The target was a DUF3168 domain-containing protein, and its partner was a 68-residue minibinder with two helices joined by a loop. The site lay mainly across the target's β-strands, where hydrophobic side chains alternated with polar and charged ones. All structures and binding outcomes here were computed, not measured.

Target sequence: MASIYNDIRAALENKLANTANLPTGIAYENVSFSPTTGTSYLQTNFLPTLRRPAVRGLNPQQRYDGVFVVTAYTPEGNGPAAADSLANTILEAFEATTKISYSGDETITVSIDYAERQQGFLDAPWYYVPINIGWYVYNN

Starting binder sequence: SREEELREYEETLREAVADFRKRHKKILKDLKNDSHHKKHLIRVYFTAFFRQEKEFKEEFEEEMRRAQ

Modelled complex:
């Protein structure tokens, strides 16, 4: 039980890190990261929301819900195309109905409910675009 | 029983959601000086929480109708 959120986080982060055509620099939560000005990077945030009984199913299970936010940072001042390309790559990697299998303490399946690109914003020297990825897991 | 567990959870969740809606309004009011990205994360959390509570309630109500 205590490891379930660690496993869900790891599943999502590993999926992101293994996705081709994305920056290799990823600012994970509570991990020191020093972005290099002029070099795109990603930031992740893991937002678990509900843990509740499954309403349906053959056996008693718990359902865990949350959002994984991936924010693409690109250098400001060069238009939005670089961020648009990164956002599209992330949206395709986490397309709704995607299943992510992960084997930590137990084998779990993280199901992607939605992936939604948000408005881009300037935060000099960066232009950033958040992507909200809704996920859920059924587990005992 | 499973039905009793689900009813107890639904009642508890309904009460928690009402309190959470009050706190949500205050939290958003108090965000005036926070960075835009932090504000986004907080809004995402509350939006997802309310969406998922609604989905549970719809599933619960449908299951209770089927059990009749």

Each variant was compared with the reference, the best design up to that point, beginning with the starting binder.

The first variant combined K22A, H37F and F56Y. Binder K22 had no steady contact, H37 hydrogen-bonded to target T71 and Y128, and F56 rested against target R52 and V55. Predicted binding deteriorated. F37 spread over target Q43, N45, T71 and Y128 without the hydrogen bonds, Y56 kept only target R52, and the first helix lost contact with target P53. No single edit could be blamed.

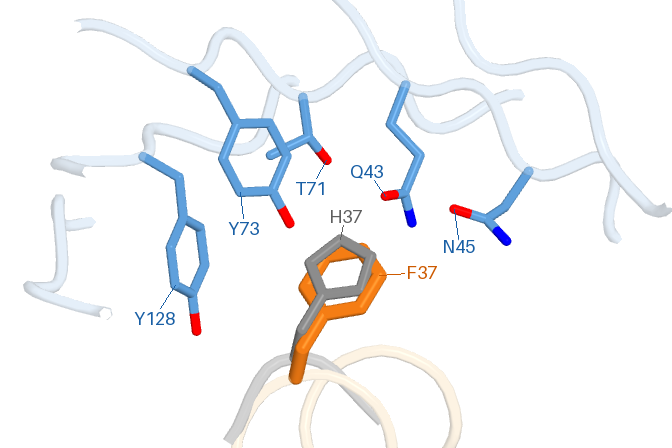
H37F beside target Q43, N45, T71 and Y128, with the old side chain gray, the new one orange and target residues blue. These views use one predicted model apiece and draw its polar contacts as dashes; the text follows the consensus of the predictions, so the two can differ.

H37V alone replaced the same hydrogen-bonding histidine with a small, branched side chain. This variant was modelled to bind on par with the reference. Valine touched only target Y128, suggesting that the histidine's hydrogen bonds brought little net benefit, perhaps because polar groups must shed water to form them.

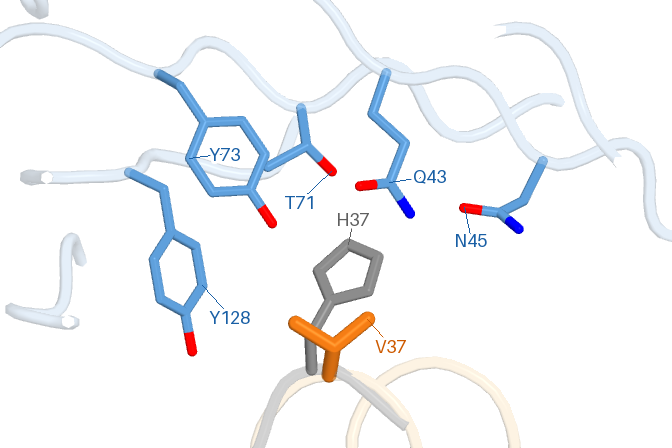
H37V with target T71, Y73 and Y128.

F49L changed a second-helix residue that lay against target L50. Against the reference, predicted binding was stronger, and the edit was kept. Leucine held the same contact, and binder L13 now reached target L50 too. The smaller side chain may have let both helices close around this hydrophobic residue.

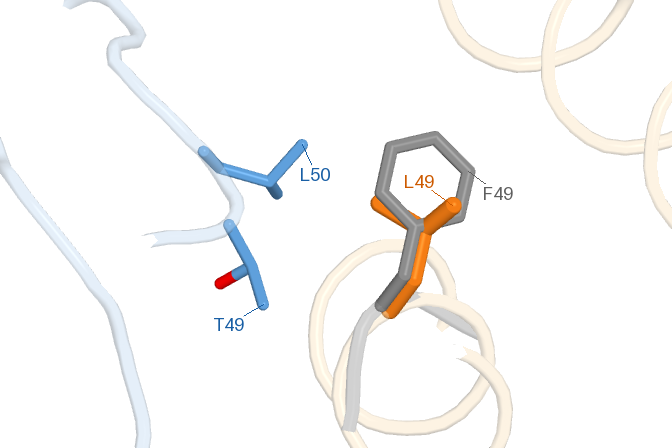
F49L with target T49 and L50.

H40Y enlarged a second-helix residue that touched target Q118 and P130 and hydrogen-bonded to target N132. Computed binding remained comparable. Tyrosine reproduced these contacts, and binder L6 met target V55, so this pose apparently had room for the larger ring.

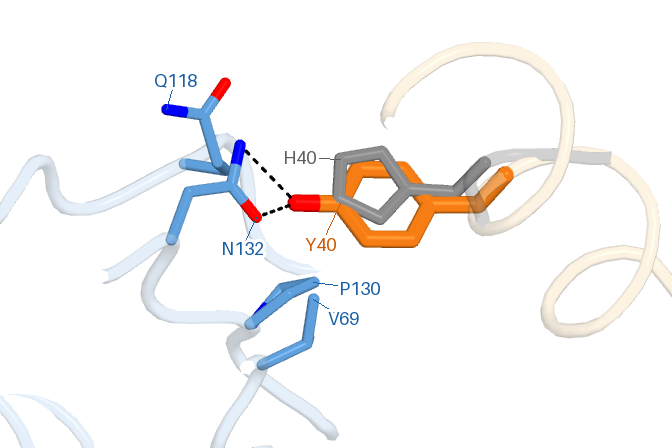
H40Y with target Q118, P130 and N132.

Y45I, R51Y and Q52M came together in the second helix. Y45 had touched target T49, while binder R51 lay against target Y114 and formed a salt bridge with target E116. Q52 had hydrogen-bonded to target T49 and touched target L50 and D65. The variant's predicted binding was far weaker than the reference's. No pose could be assigned with confidence, so the loss of polar pairings was only a possible explanation.

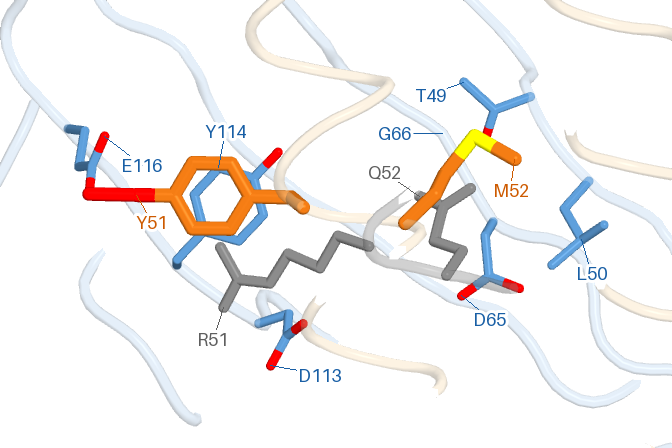
R51Y and Q52M with target T49, L50, D65, Y114 and E116.

H37M put a flexible, nonpolar chain in place of the histidine bonded to target T71 and Y128. The two designs were computed to be equivalent, and the edit was not retained. Methionine lay against both residues without hydrogen bonds, suggesting that nonpolar contact could stand in for them.

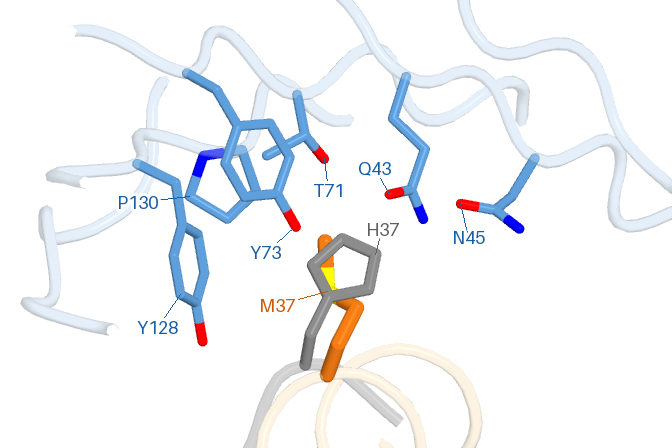
H37M with target T71, Y128 and P130.

The next variant carried L31E, H36Q and Y45L. Binder L31, in the loop, had no steady contact; H36 touched target F121 and hydrogen-bonded to target Y128; Y45 leaned on target T49. Predicted binding improved, and all three edits entered the reference. E31 remained free, Q36 kept target F121 and bonded to the backbone of target L122, and L45 only grazed target L47, P48 and T49.

The pose also shifted. Binder T12 met target R52, E15 formed a salt bridge with target R51, and R23 reached target P48, while R2, L6 and Y9 gave up contacts. This reseating of the first helix may have supplied the gain, but no variant isolated its cause.

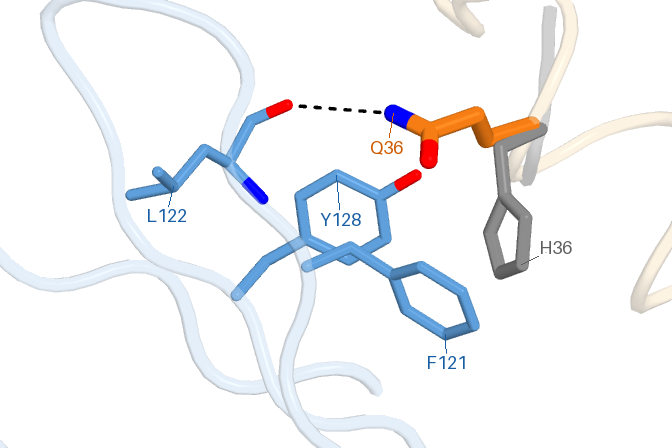
H36Q with target F121, L122 and Y128.

N33Y, D34S and Q52A followed. In the binder's loop, N33 hydrogen-bonded to target Q43, and D34 to target Y128 despite the like charge of nearby target D123. Q52 rested on target L50 and D65. This variant was expected to bind more weakly than the reference. Y33 bonded to target N45 instead, S34 made only glancing contact, and A52 kept both neighbours. Binder Q36 and H37 also lost hydrogen bonds, so disruption around the loop was a plausible cause.

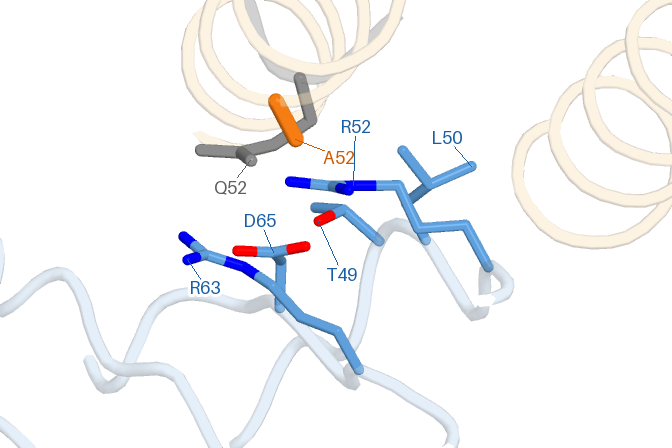
Q52A with target T49, L50 and D65.

Q52S alone shortened the glutamine lying on target L50 and D65. Beside the reference, predicted binding was far weaker. Serine still touched target L50 and even hydrogen-bonded to target D65, but the pose moved and the contacts of binder T12, E15 and R23 disappeared. New salt bridges elsewhere did not compensate. Since alanine had kept its neighbours in a variant that suffered less, the short polar group may have favored a poorer placement, beyond any effect of size.

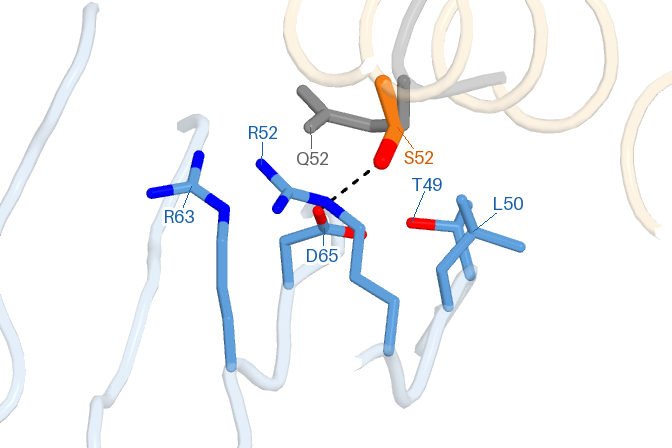
Q52S with target L50, R63 and D65.

F56I removed the second-helix ring that now lay against target R52 and P53. Modelled binding deteriorated sharply. Isoleucine reached only target R52, and salt bridges from binder E15 to target R51 and from E63 to target R56 were lost. A flat ring probably suited the arginine and proline surface better than a branched chain. The earlier tyrosine, though not tested alone, left doubt that any ring would do.

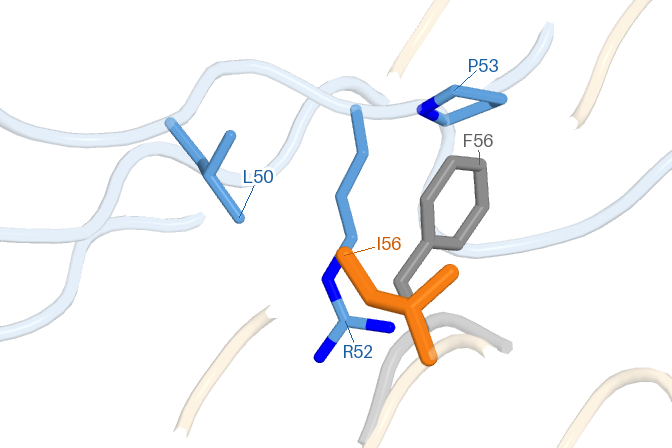
F56I with target L50, R52 and P53.

E5I replaced a first-helix glutamate that formed a salt bridge with target R56. The variant's predicted binding matched the reference's. Isoleucine lay against the arginine, and binder R51 paired with target D113, which may have offset the lost charge pair.

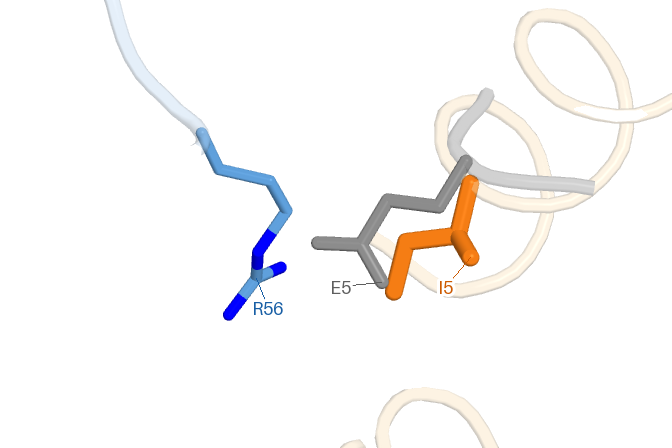
E5I with target R56.

H37M was then tried in the shifted pose, where the histidine touched target T71, Y73 and Y128 and hydrogen-bonded to each. Compared with the reference, computed binding was stronger, and the edit was carried forward. Methionine lay on target T71 and Y128 and kept the backbone hydrogen bond to the latter. That bond had been absent in the earlier methionine variant, so the new pose may have allowed nonpolar packing and backbone bonding together.

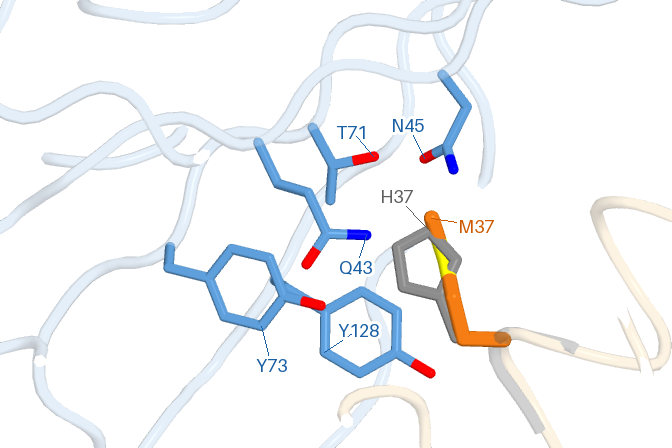
H37M with target T71, Y73 and Y128.

H40Y was also repeated, with the histidine still on target Q118 and P130 and bonded to target N132. Predicted binding deteriorated greatly. Tyrosine kept these contacts and added target F121, but the binder moved, separating T12 from target R52, E15 from target R51, and R23 from target L47. The ring tolerated in the earlier pose apparently could not fit this one without displacing the first helix.

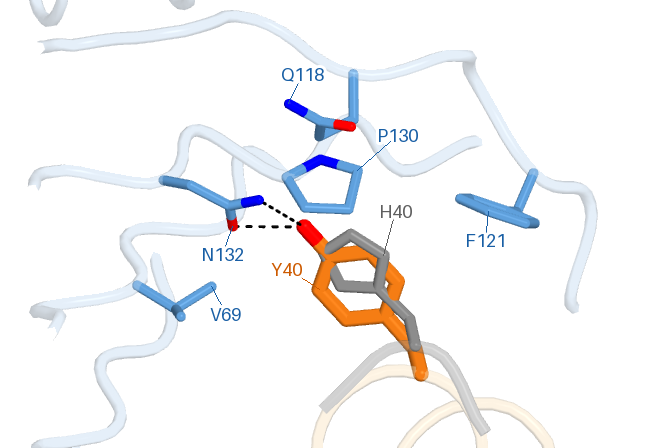
H40Y with target Q118, F121, P130 and N132.

K39N altered a second-helix lysine with no steady target contact. The variant was modelled to bind about as well as the reference. Asparagine made no lasting contact either, as befitted a position outside the interface.

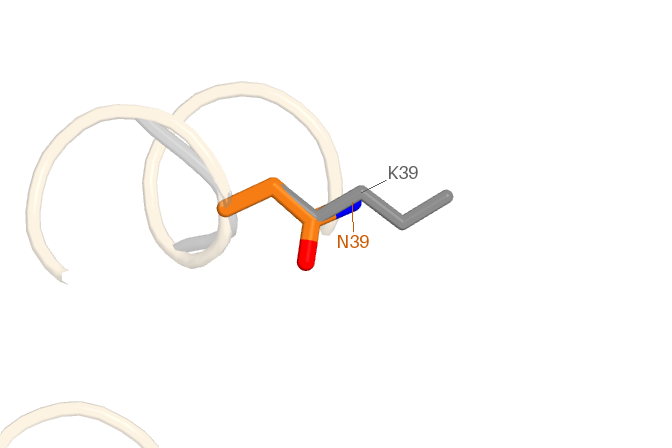
K39N, with no target residue near enough to be drawn.

K32R exchanged one positive side chain for another in the loop, where lysine touched target Q43. Variant and reference were predicted to be equivalent. Arginine kept that contact, reached target E29 and hydrogen-bonded to the backbone of target A27 and T44. These additions may only have repaid the cost of immobilizing a long, hydrated side chain.

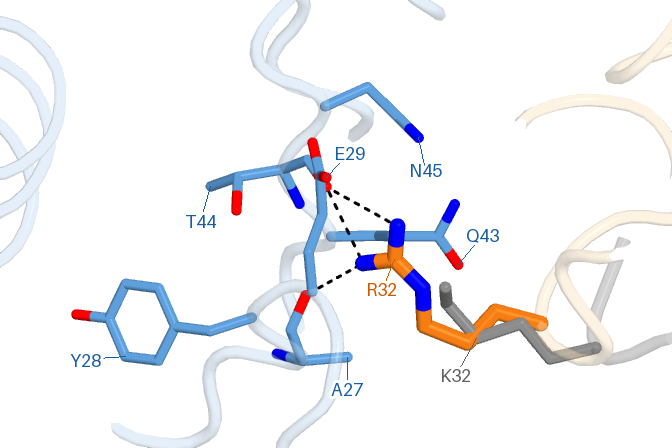
K32R with target A27, E29, Q43 and T44.

N33Y, now alone, replaced the loop asparagine bonded to target Q43. Computed binding deteriorated. Tyrosine lay against target Q43 and bonded to target N45 instead, suggesting that this polar patch suited the compact amide better. This edit could have accounted for much of the decline in the earlier variant containing it.

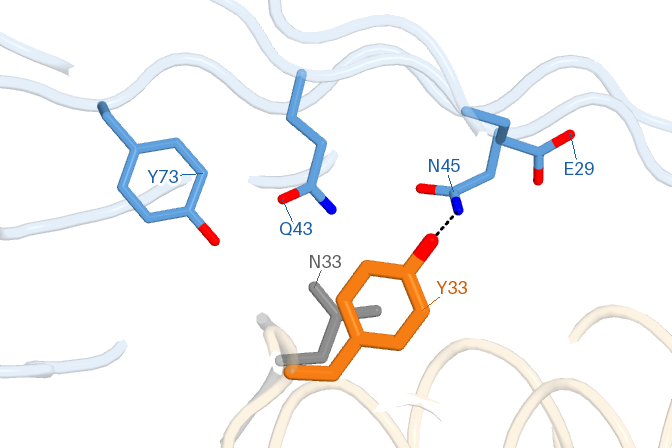
N33Y with target Q43, N45 and Y73.

K32R was then combined with R51K and Q52N. Binder K32 touched target Q43, R51 only brushed target Y114, and Q52 rested on target L50 and D65. The variant's expected binding was far weaker than the reference's. R32 kept target Q43 and bonded to the backbone of target A27, K51 had no steady contact, and N52 lost target L50 and scarcely met its other neighbours. Binder F56 lost target P53, and E59 lost its salt bridge to target R52. K32R alone had been neutral, which pointed toward the helix edits. A short polar residue at 52 was again suspect, although R51K was never separated from it.

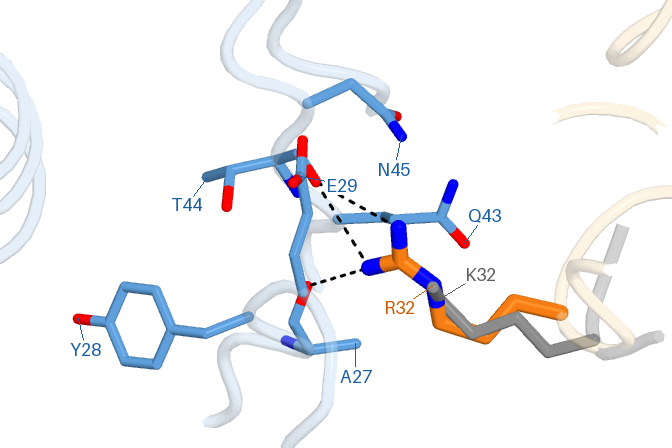
K32R with target A27, Q43 and T44.

The best design overall carried L31E, H36Q, H37M, Y45L and F49L. It was predicted to bind far better than the starting binder, with a confidently modelled interface.

Final binder sequence: SREEELREYEETLREAVADFRKRHKKILKDEKNDSQMKKHLIRVLFTALFRQEKEFKEEFEEEMRRAQ

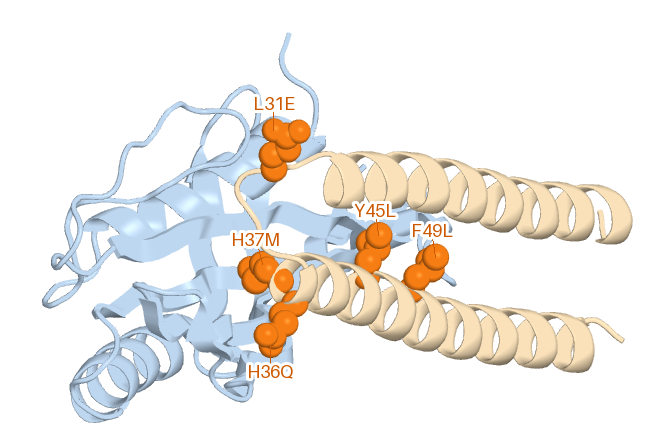
The final complex, with the target pale blue, the binder pale orange and side chains that differ from the start shown as orange spheres.

For this target, the predictions favored a second helix laying nonpolar side chains along the strands: methionine at binder position 37 on target T71 and Y128, leucine at 49 on target L50, and phenylalanine at 56 on target R52 and P53. Binder L41 and V44 covered target V69, L47 and V67, though neither was varied. Among polar residues, the predictions favored glutamine at binder position 52 by target L50 and D65, histidine at 40 by target N132, and asparagine at 33 by target Q43. Binder E15, E55 and E59 complemented target R51 and R52, while binder positions 5, 32 and 39 tolerated the edits tried.

The predictions argued against short polar residues at binder position 52, isoleucine at 56, and tyrosine at 33 or, in the final pose, at 40. They favored keeping binder T12, E15 and R23 seated on the target over adding a local contact that displaced them.